# A nanobody against the helix-and-strand face of an ABM domain

The surface covered by this nanobody lay on an ABM domain-containing protein from Hymenobacter metallicola, where a helical stretch ran beside an exposed β-strand. The helices offered charged and aromatic side chains, and the strand offered aliphatic ones along with its backbone. All structures and binding effects described here were predicted by a model, and none is an experimental result.

Target sequence: MDSSHVQVARVVVNATKLDQYRAALKEQVETSMRIEPGVLLLYAVADKKNLTHITLMERYASEAARQAHMKAPHFLKYRATVKEMVQSVVLVETTPIVLEAKPQRSGKF

Starting nanobody: QVQLQESGGGLVQPGGSLRLSCAASGTDDDIIMVGWYRQAPGKERELVASISSSGRTNYAESVEGRFTISRDNVKNTLYLQMNSLKPEDTAMYYCRDAWGPSWGQGTQVTVSS

This is the structural model for those sequences.
Amino acid sequence: MDSSHVQVARVVVNATKLDQYRAALKEQVETSMRIEPGVLLLYAVADKKNLTHITLMERYASEAARQAHMKAPHFLKYRATVKEMVQSVVLVETTPIVLEAKPQRSGKF
Amino acid sequence: QVQLQESGGGLVQPGGSLRLSCAASGTDDDIIMVGWYRQAPGKERELVASISSSGRTNYAESVEGRFTISRDNVKNTLYLQMNSLKPEDTAMYYCRDAWGPSWGQGTQVTVSS
Repeated sequence: MDSSHVQVARVVVNATKLDQYRAALKEQVETSMRIEPGVLLLYAVADKKNLTHITLMERYASEAARQAHMKAPHFLKYRATVKEMVQSVVLVETTPIVLEAKPQRSGKF
Repeated sequence: QVQLQESGGGLVQPGGSLRLSCAASGTDDDIIMVGWYRQAPGKERELVASISSSGRTNYAESVEGRFTISRDNVKNTLYLQMNSLKPEDTAMYYCRDAWGPSWGQGTQVTVSS
């Protein structure tokens, strides 16, 4: 059972900083997926009714991989960049029910 | 590595008050979004209150008006003032930076007559 390595974060962003936040988030996610083999999935989506409400779904190969990600220079840069842009971040622990994805590329266009 | 240490829990009667403290230590000091979470027996851990680096606060509906979160940036310490405590507030309380280290050991709050 792989429940300890999947988490969800709910982020509320200051509306006047939304474009800057999304750019920083995109850079961090793309770097992580490129250079950290222990980061298996990072999806970020915005609520269509309120674009400042963003949900991240994160899957890591292990707790050690999650810890390494949290200490990575590109993640620390992201934290520093966005610390005045976010209004709240809520960590939601999860128990996976099913983890499926097609073997196609999962990136955004 | 940042370690968060919770303290201030205890046994209190309904209607009573407690103040919880969360002190950060270690080599990674920038706490961005810190919150208090709680886990009652047999329940999932839930957000109780959070405070951003700019001081914006958020509260769970069940505690709004009774609990107050605050931050001392000089001491790098987070506080949760808990007033008008109810038996349903009985839980292990944890502080967490959402992008920081793992959960700590927590501090127990027990509200019982």

Residues are numbered sequentially along each chain, not by an antibody scheme. At the start, the binder's CDR3 placed W99 between helix and strand, while its D97 formed a salt bridge with target R79. CDR1 and CDR2 lay over target residues R79 to V89, and the binder's framework residues Y37, R45, L47 and W103 met target V90, L91 and E93. Each design was built on the best one so far, the baseline, and compared with it.

## CDR3 and the base of CDR2

With G100S in CDR3, computed binding went down. The glycine had only grazed target R66, M70 and R79, and the serine variant could not be placed reliably on the target. The loop may have needed glycine's small size or backbone freedom.

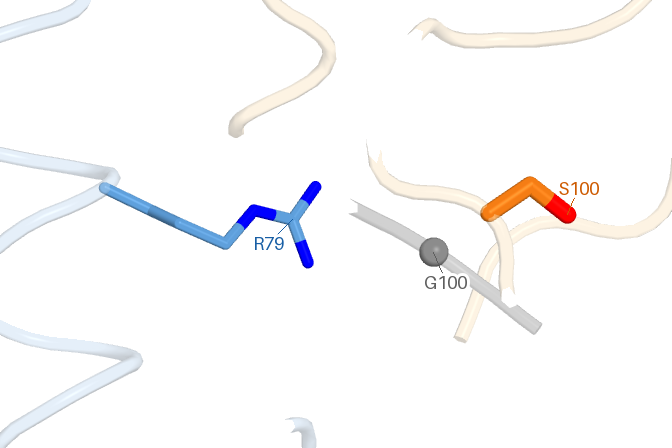
G100S is shown near target R79, with the old side chain gray, the new one orange and target residues blue, as in all close-ups. Dashes in these pictures mark polar contacts in a single prediction; some don't hold up in repeat predictions, and the text doesn't count them.

S50I, in CDR2, was computed to be unfavorable. The serine had made slight contact with target S88, and isoleucine left the complex without a dependable pose. A larger, branched side chain may have fitted poorly beside the strand.

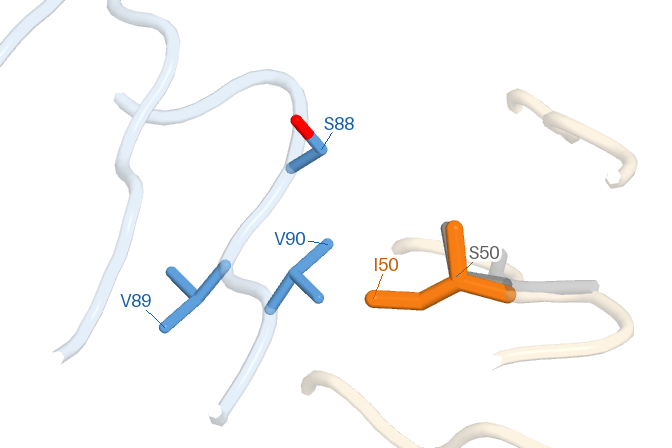
S50I is shown with target S88, V89 and V90.

The CDR3 pair W99Y/G100E underperformed in silico. The tryptophan had rested against target F75, Y78, R79, V82 and V89, whereas the variant gave no trustworthy contacts to compare. The smaller ring, the loss of glycine or the new charge could each have contributed.

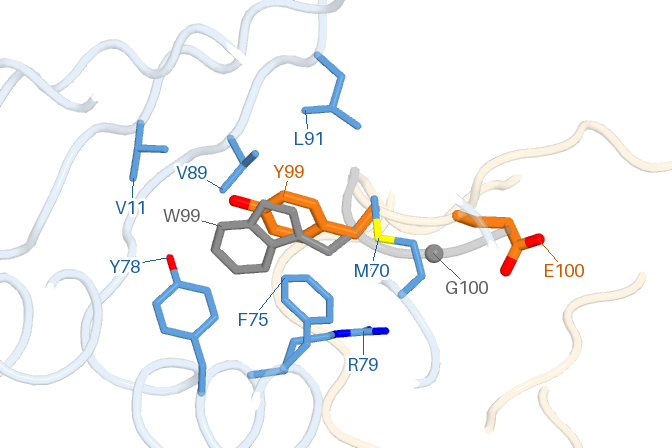
W99Y/G100E is shown among target residues including F75, Y78, R79 and V89.

## The loops along the target helices

D30E, in CDR1, left computed binding about the same and was not kept. The aspartate had brushed target R79 and K83, while the glutamate made a backbone hydrogen bond to R79. Elsewhere, binder W99 gained contact with target V86 and binder Y37 lost its packing against target L91, so gains and losses may have cancelled.

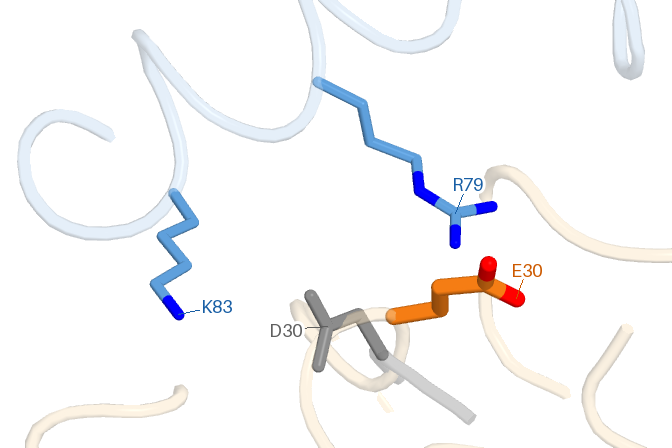
D30E is shown beside target R79 and K83.

For W99S, the predicted effect was strongly negative. Serine could hardly fill the space the indole had occupied between target F75, Y78, V82 and V89, and no convincing complex emerged. This suggested that position 99 needed enough reach to meet the target's nonpolar surface.

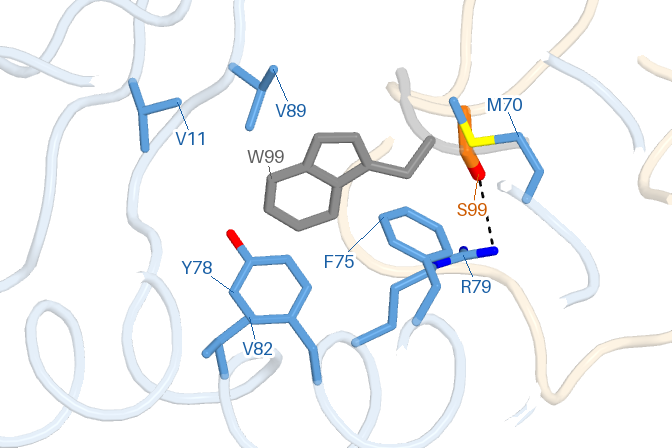
W99S is shown with target residues including F75, Y78, V82 and V89.

The CDR2 pair S53T/S54K was computed to be neutral, and the baseline stood. Binder S53 had hydrogen-bonded to the backbone of target K83, which threonine only skimmed, and neither serine nor lysine at 54 held a steady contact. Binder Y37 also lost its packing against target L91. These small losses appeared to be tolerated.

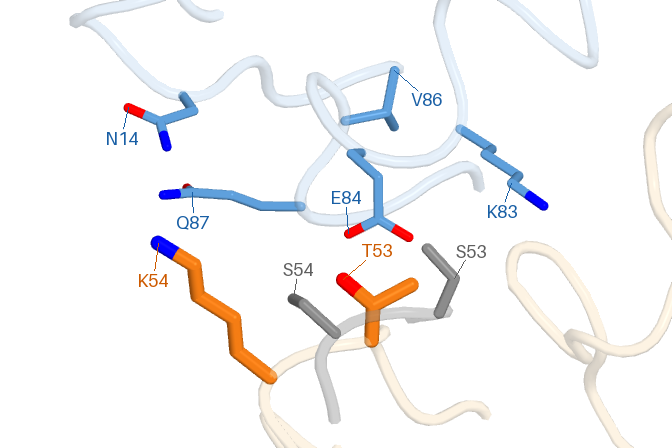
S53T/S54K is shown near target K83, E84, V86 and Q87.

S102F made the nanobody much less likely to bind, by the model. This CDR3 serine had sat at the fringe of target R66 and Q67, and with phenylalanine the binding mode became uncertain. A bulky hydrophobic ring probably suited that polar rim poorly.

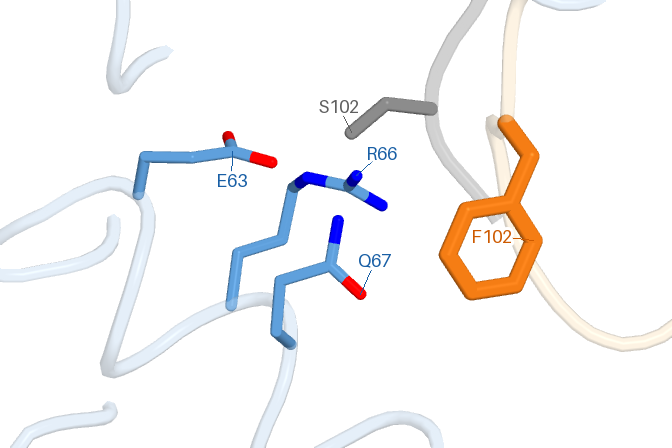
S102F is laid onto the earlier design's pose beside target E63, R66 and Q67.

## The seam between helix and strand

With I32F/M33V in CDR1, computed binding went up, and this design became the baseline. Binder I32 had lain against target R79 and K83; phenylalanine kept both and extended to V82 and V86. Valine at 33 preserved methionine's contacts with target S88 and V89.

The neighbors adjusted too: binder S53 packed against target K83, binder R96 reached target L91, and binder W99 exchanged target V82 for V11. Broader hydrophobic coverage by the ring was a plausible explanation, but neither substitution was tried alone, so the gain belonged to the pair.

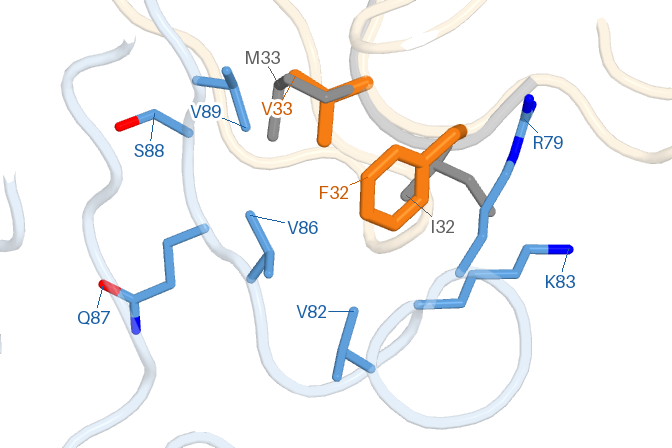
I32F/M33V is shown with target R79, V82, K83, V86, S88 and V89.

S53W/W99Q performed about as well as the baseline in silico and was not carried forward. Tryptophan at 53 gave up serine's hydrogen bond to the target K83 backbone and leaned on K83 and E84. In this baseline, binder W99 had contacted target V11, M70, F75, Y78 and V89 and hydrogen-bonded to E58; glutamine retained only M70 and F75. Either one substitution compensated for the other, or a medium-sized polar residue was adequate at 99.

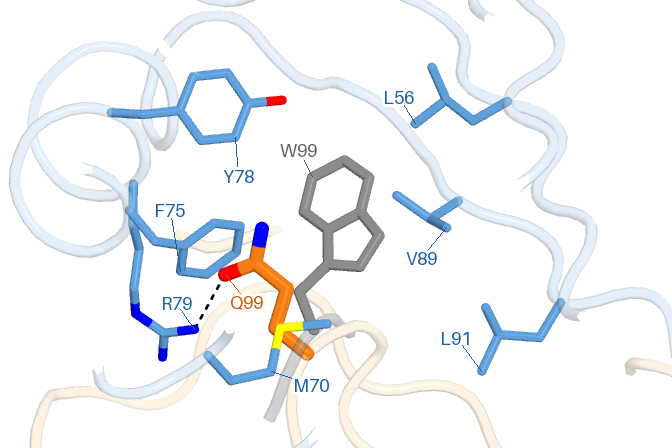
W99Q is shown with target residues including M70, F75, Y78 and V89.

A98L/S102E, in CDR3, was computed to be highly unfavorable. The alanine had nestled against target V89, and the serine had lightly touched target E63, R66 and Q67. The variant found no reliable placement. Leucine may have crowded the strand, or glutamate may have been repelled by target E63, but the two effects could not be separated.

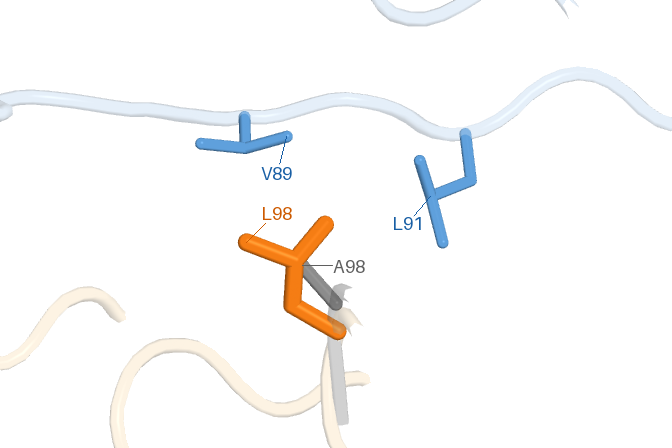
A98L is shown beside target V89 and L91.

The predicted effect of R56Y in CDR2 was positive, and it joined the baseline. Both arginine and tyrosine packed against target Q87, though a flat ring may have made a better partner for its amide. The new contacts arose elsewhere: binder S54 hydrogen-bonded to target E84, binder A98 made a backbone hydrogen bond to target R79, and binder W99 reached target A9.

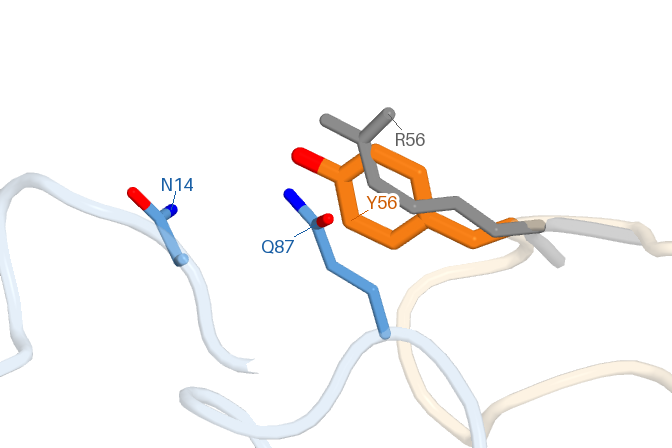
R56Y is shown with target N14 and Q87.

## Around target R79 and K83

When G100S was tried on this baseline, computed binding went down. Glycine had grazed target R66, Q67, M70 and R79, while serine grazed only R66. Binder W99 traded target A9 for Y78, binder D30 gained a salt bridge to target K83, and binder S53 gained a hydrogen bond to target E84. These contacts did not readily explain the drop, but the same result on two backgrounds pointed to a preference for glycine in the loop.

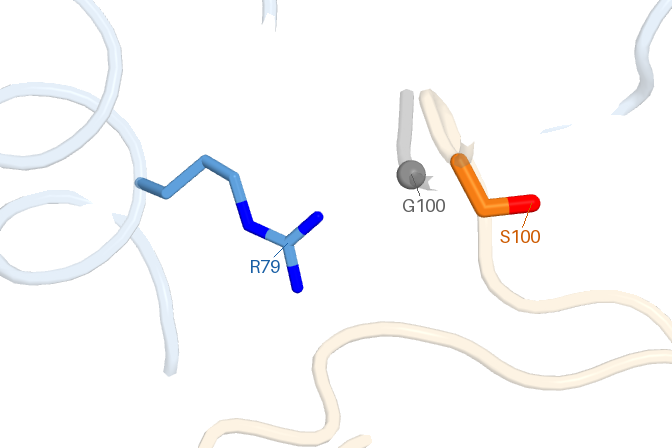
G100S is shown next to target R79.

S53P left the nanobody about as likely to bind, by the model, and was not adopted. Proline replaced serine's hydrogen bond to the target K83 backbone with packing against that residue. The contacts gained alongside R56Y disappeared, while binder D29 formed a salt bridge with target K83 and binder W99 met target Y78. The hydroxyl at 53 therefore seemed dispensable.

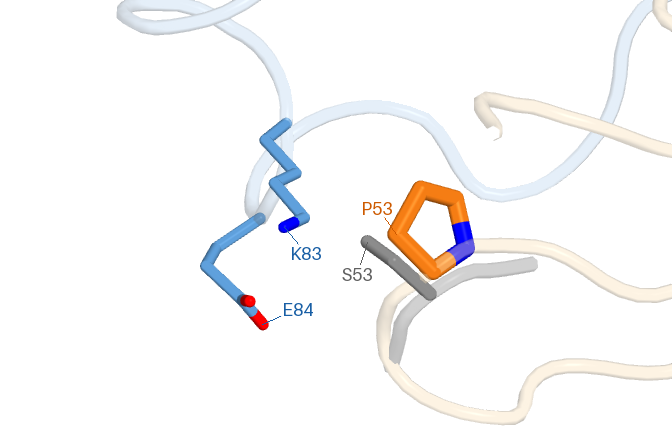
P53 of the S53P design is shown with target K83 and E84.

W99H outperformed the baseline in silico and was carried forward. Tryptophan had contacted target A9, V11, L56, M70, F75 and V89, with a hydrogen bond to E58 and a backbone hydrogen bond to R79. Histidine covered a smaller patch, target M70, F75 and R79, and hydrogen-bonded to R79. Binder R45 gained packing against target E93, and binder A98 lost its backbone bond to target R79.

The extent of contact did not account for this gain. Perhaps a compact, polar ring sat more comfortably against the helices. That reading also fitted the tolerance of glutamine in a paired design and the poor showing of the much shorter serine.

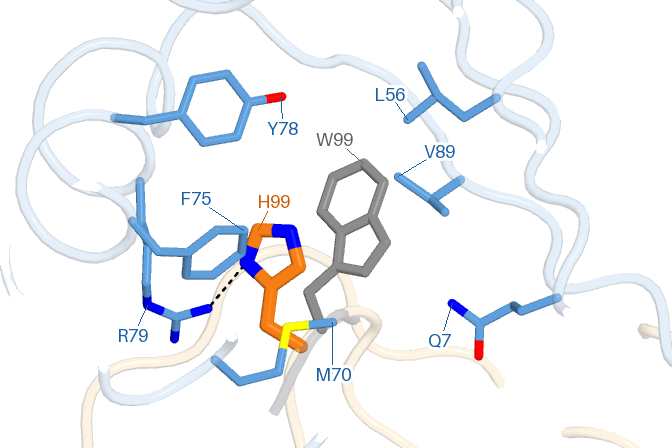
W99H is shown among target residues including M70, F75, Y78 and R79.

## The polar edges at target R66 and Q87

S102G had no appreciable predicted effect, so serine stayed. Both residues made only glancing contact with target E63, R66 and Q67. Taken with the phenylalanine and glutamate designs, this suggested that small size mattered more here than the hydroxyl.

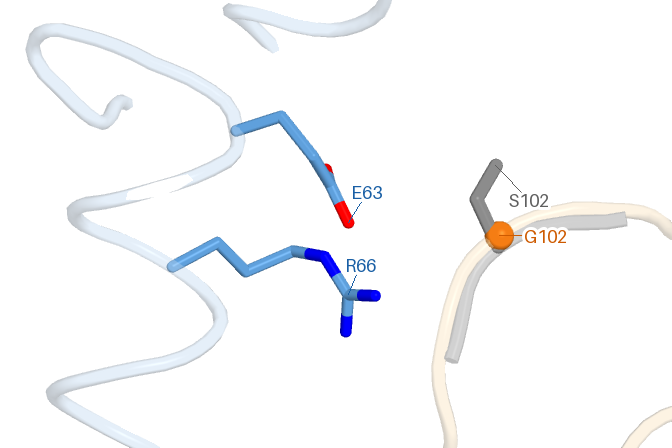
S102G is shown near target E63 and R66.

Computed binding went down sharply with S52E in CDR2. The serine had sat directly against target Q87, and the glutamate variant had no well-defined pose. A longer, charged side chain was probably hard to accommodate so close to the strand.

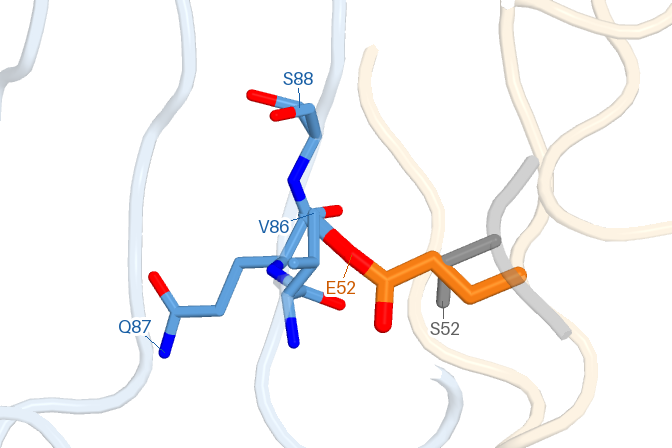
S52E is shown with target V86, Q87 and S88.

S52R/S54A underperformed by a wide margin in silico. Binder S52 had packed against target Q87, while binder S54 had only skimmed target E84 and V86, and the variant could not be positioned with confidence. A contribution from alanine could not be excluded, but poor results with either charge at 52 suggested limited room or a cost of burying charge.

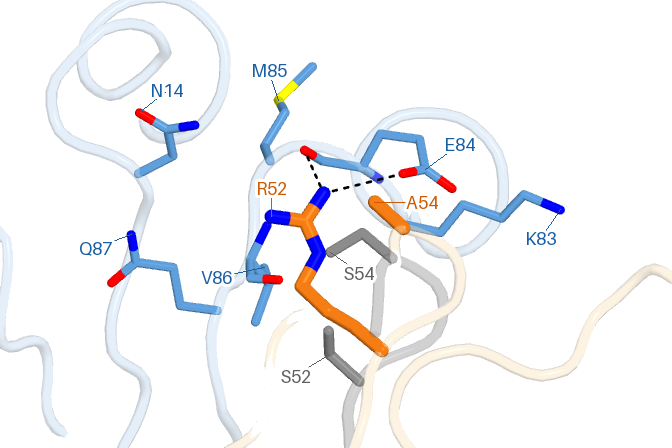
S52R/S54A is shown with target residues including K83, E84, V86 and Q87.

## The interface as a whole

The best design carried I32F/M33V/R56Y/W99H. By the model, it was far more likely to bind than the starting nanobody, and its interface was predicted with confidence.

Final nanobody: QVQLQESGGGLVQPGGSLRLSCAASGTDDDIFVVGWYRQAPGKERELVASISSSGYTNYAESVEGRFTISRDNVKNTLYLQMNSLKPEDTAMYYCRDAHGPSWGQGTQVTVSS

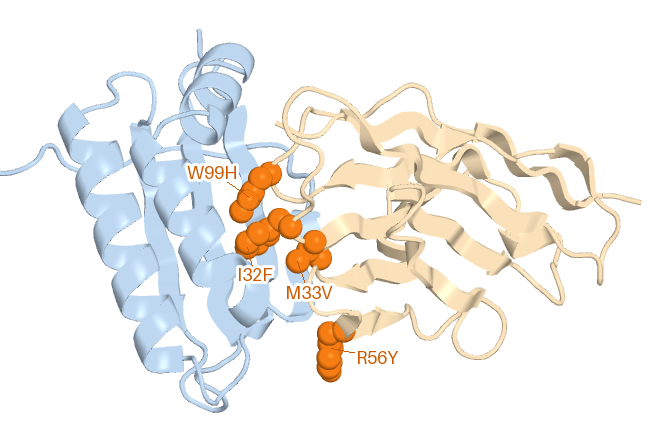
The final complex is shown with the target pale blue, the binder pale orange and the side chains that differ from the start as orange spheres.

The predictions favored a binder that spanned helix and strand with well-fitted rings. Phenylalanine at 32, paired with valine at 33, covered the seam around target V82, V86 and V89. Tyrosine at 56 lay against target Q87, and histidine at 99 met target M70, F75 and R79. Around them, binder D97 and R45 kept salt bridges to target R79 and E93, respectively, and binder Y37, L47 and W103 followed the strand and the loop beyond it, although none of these positions was varied.

Between the larger side chains, the predictions favored small binder residues: serine at 50 and 52, glycine at 100, serine or glycine at 102 and, on the evidence of a paired design only, alanine at 98. Positions 30, 53 and 54 tolerated some changes without computed gain. The changes to avoid, by the model, were added bulk at 50, 100 or 102, long charged side chains at 52, and shortening residue 99 as far as serine.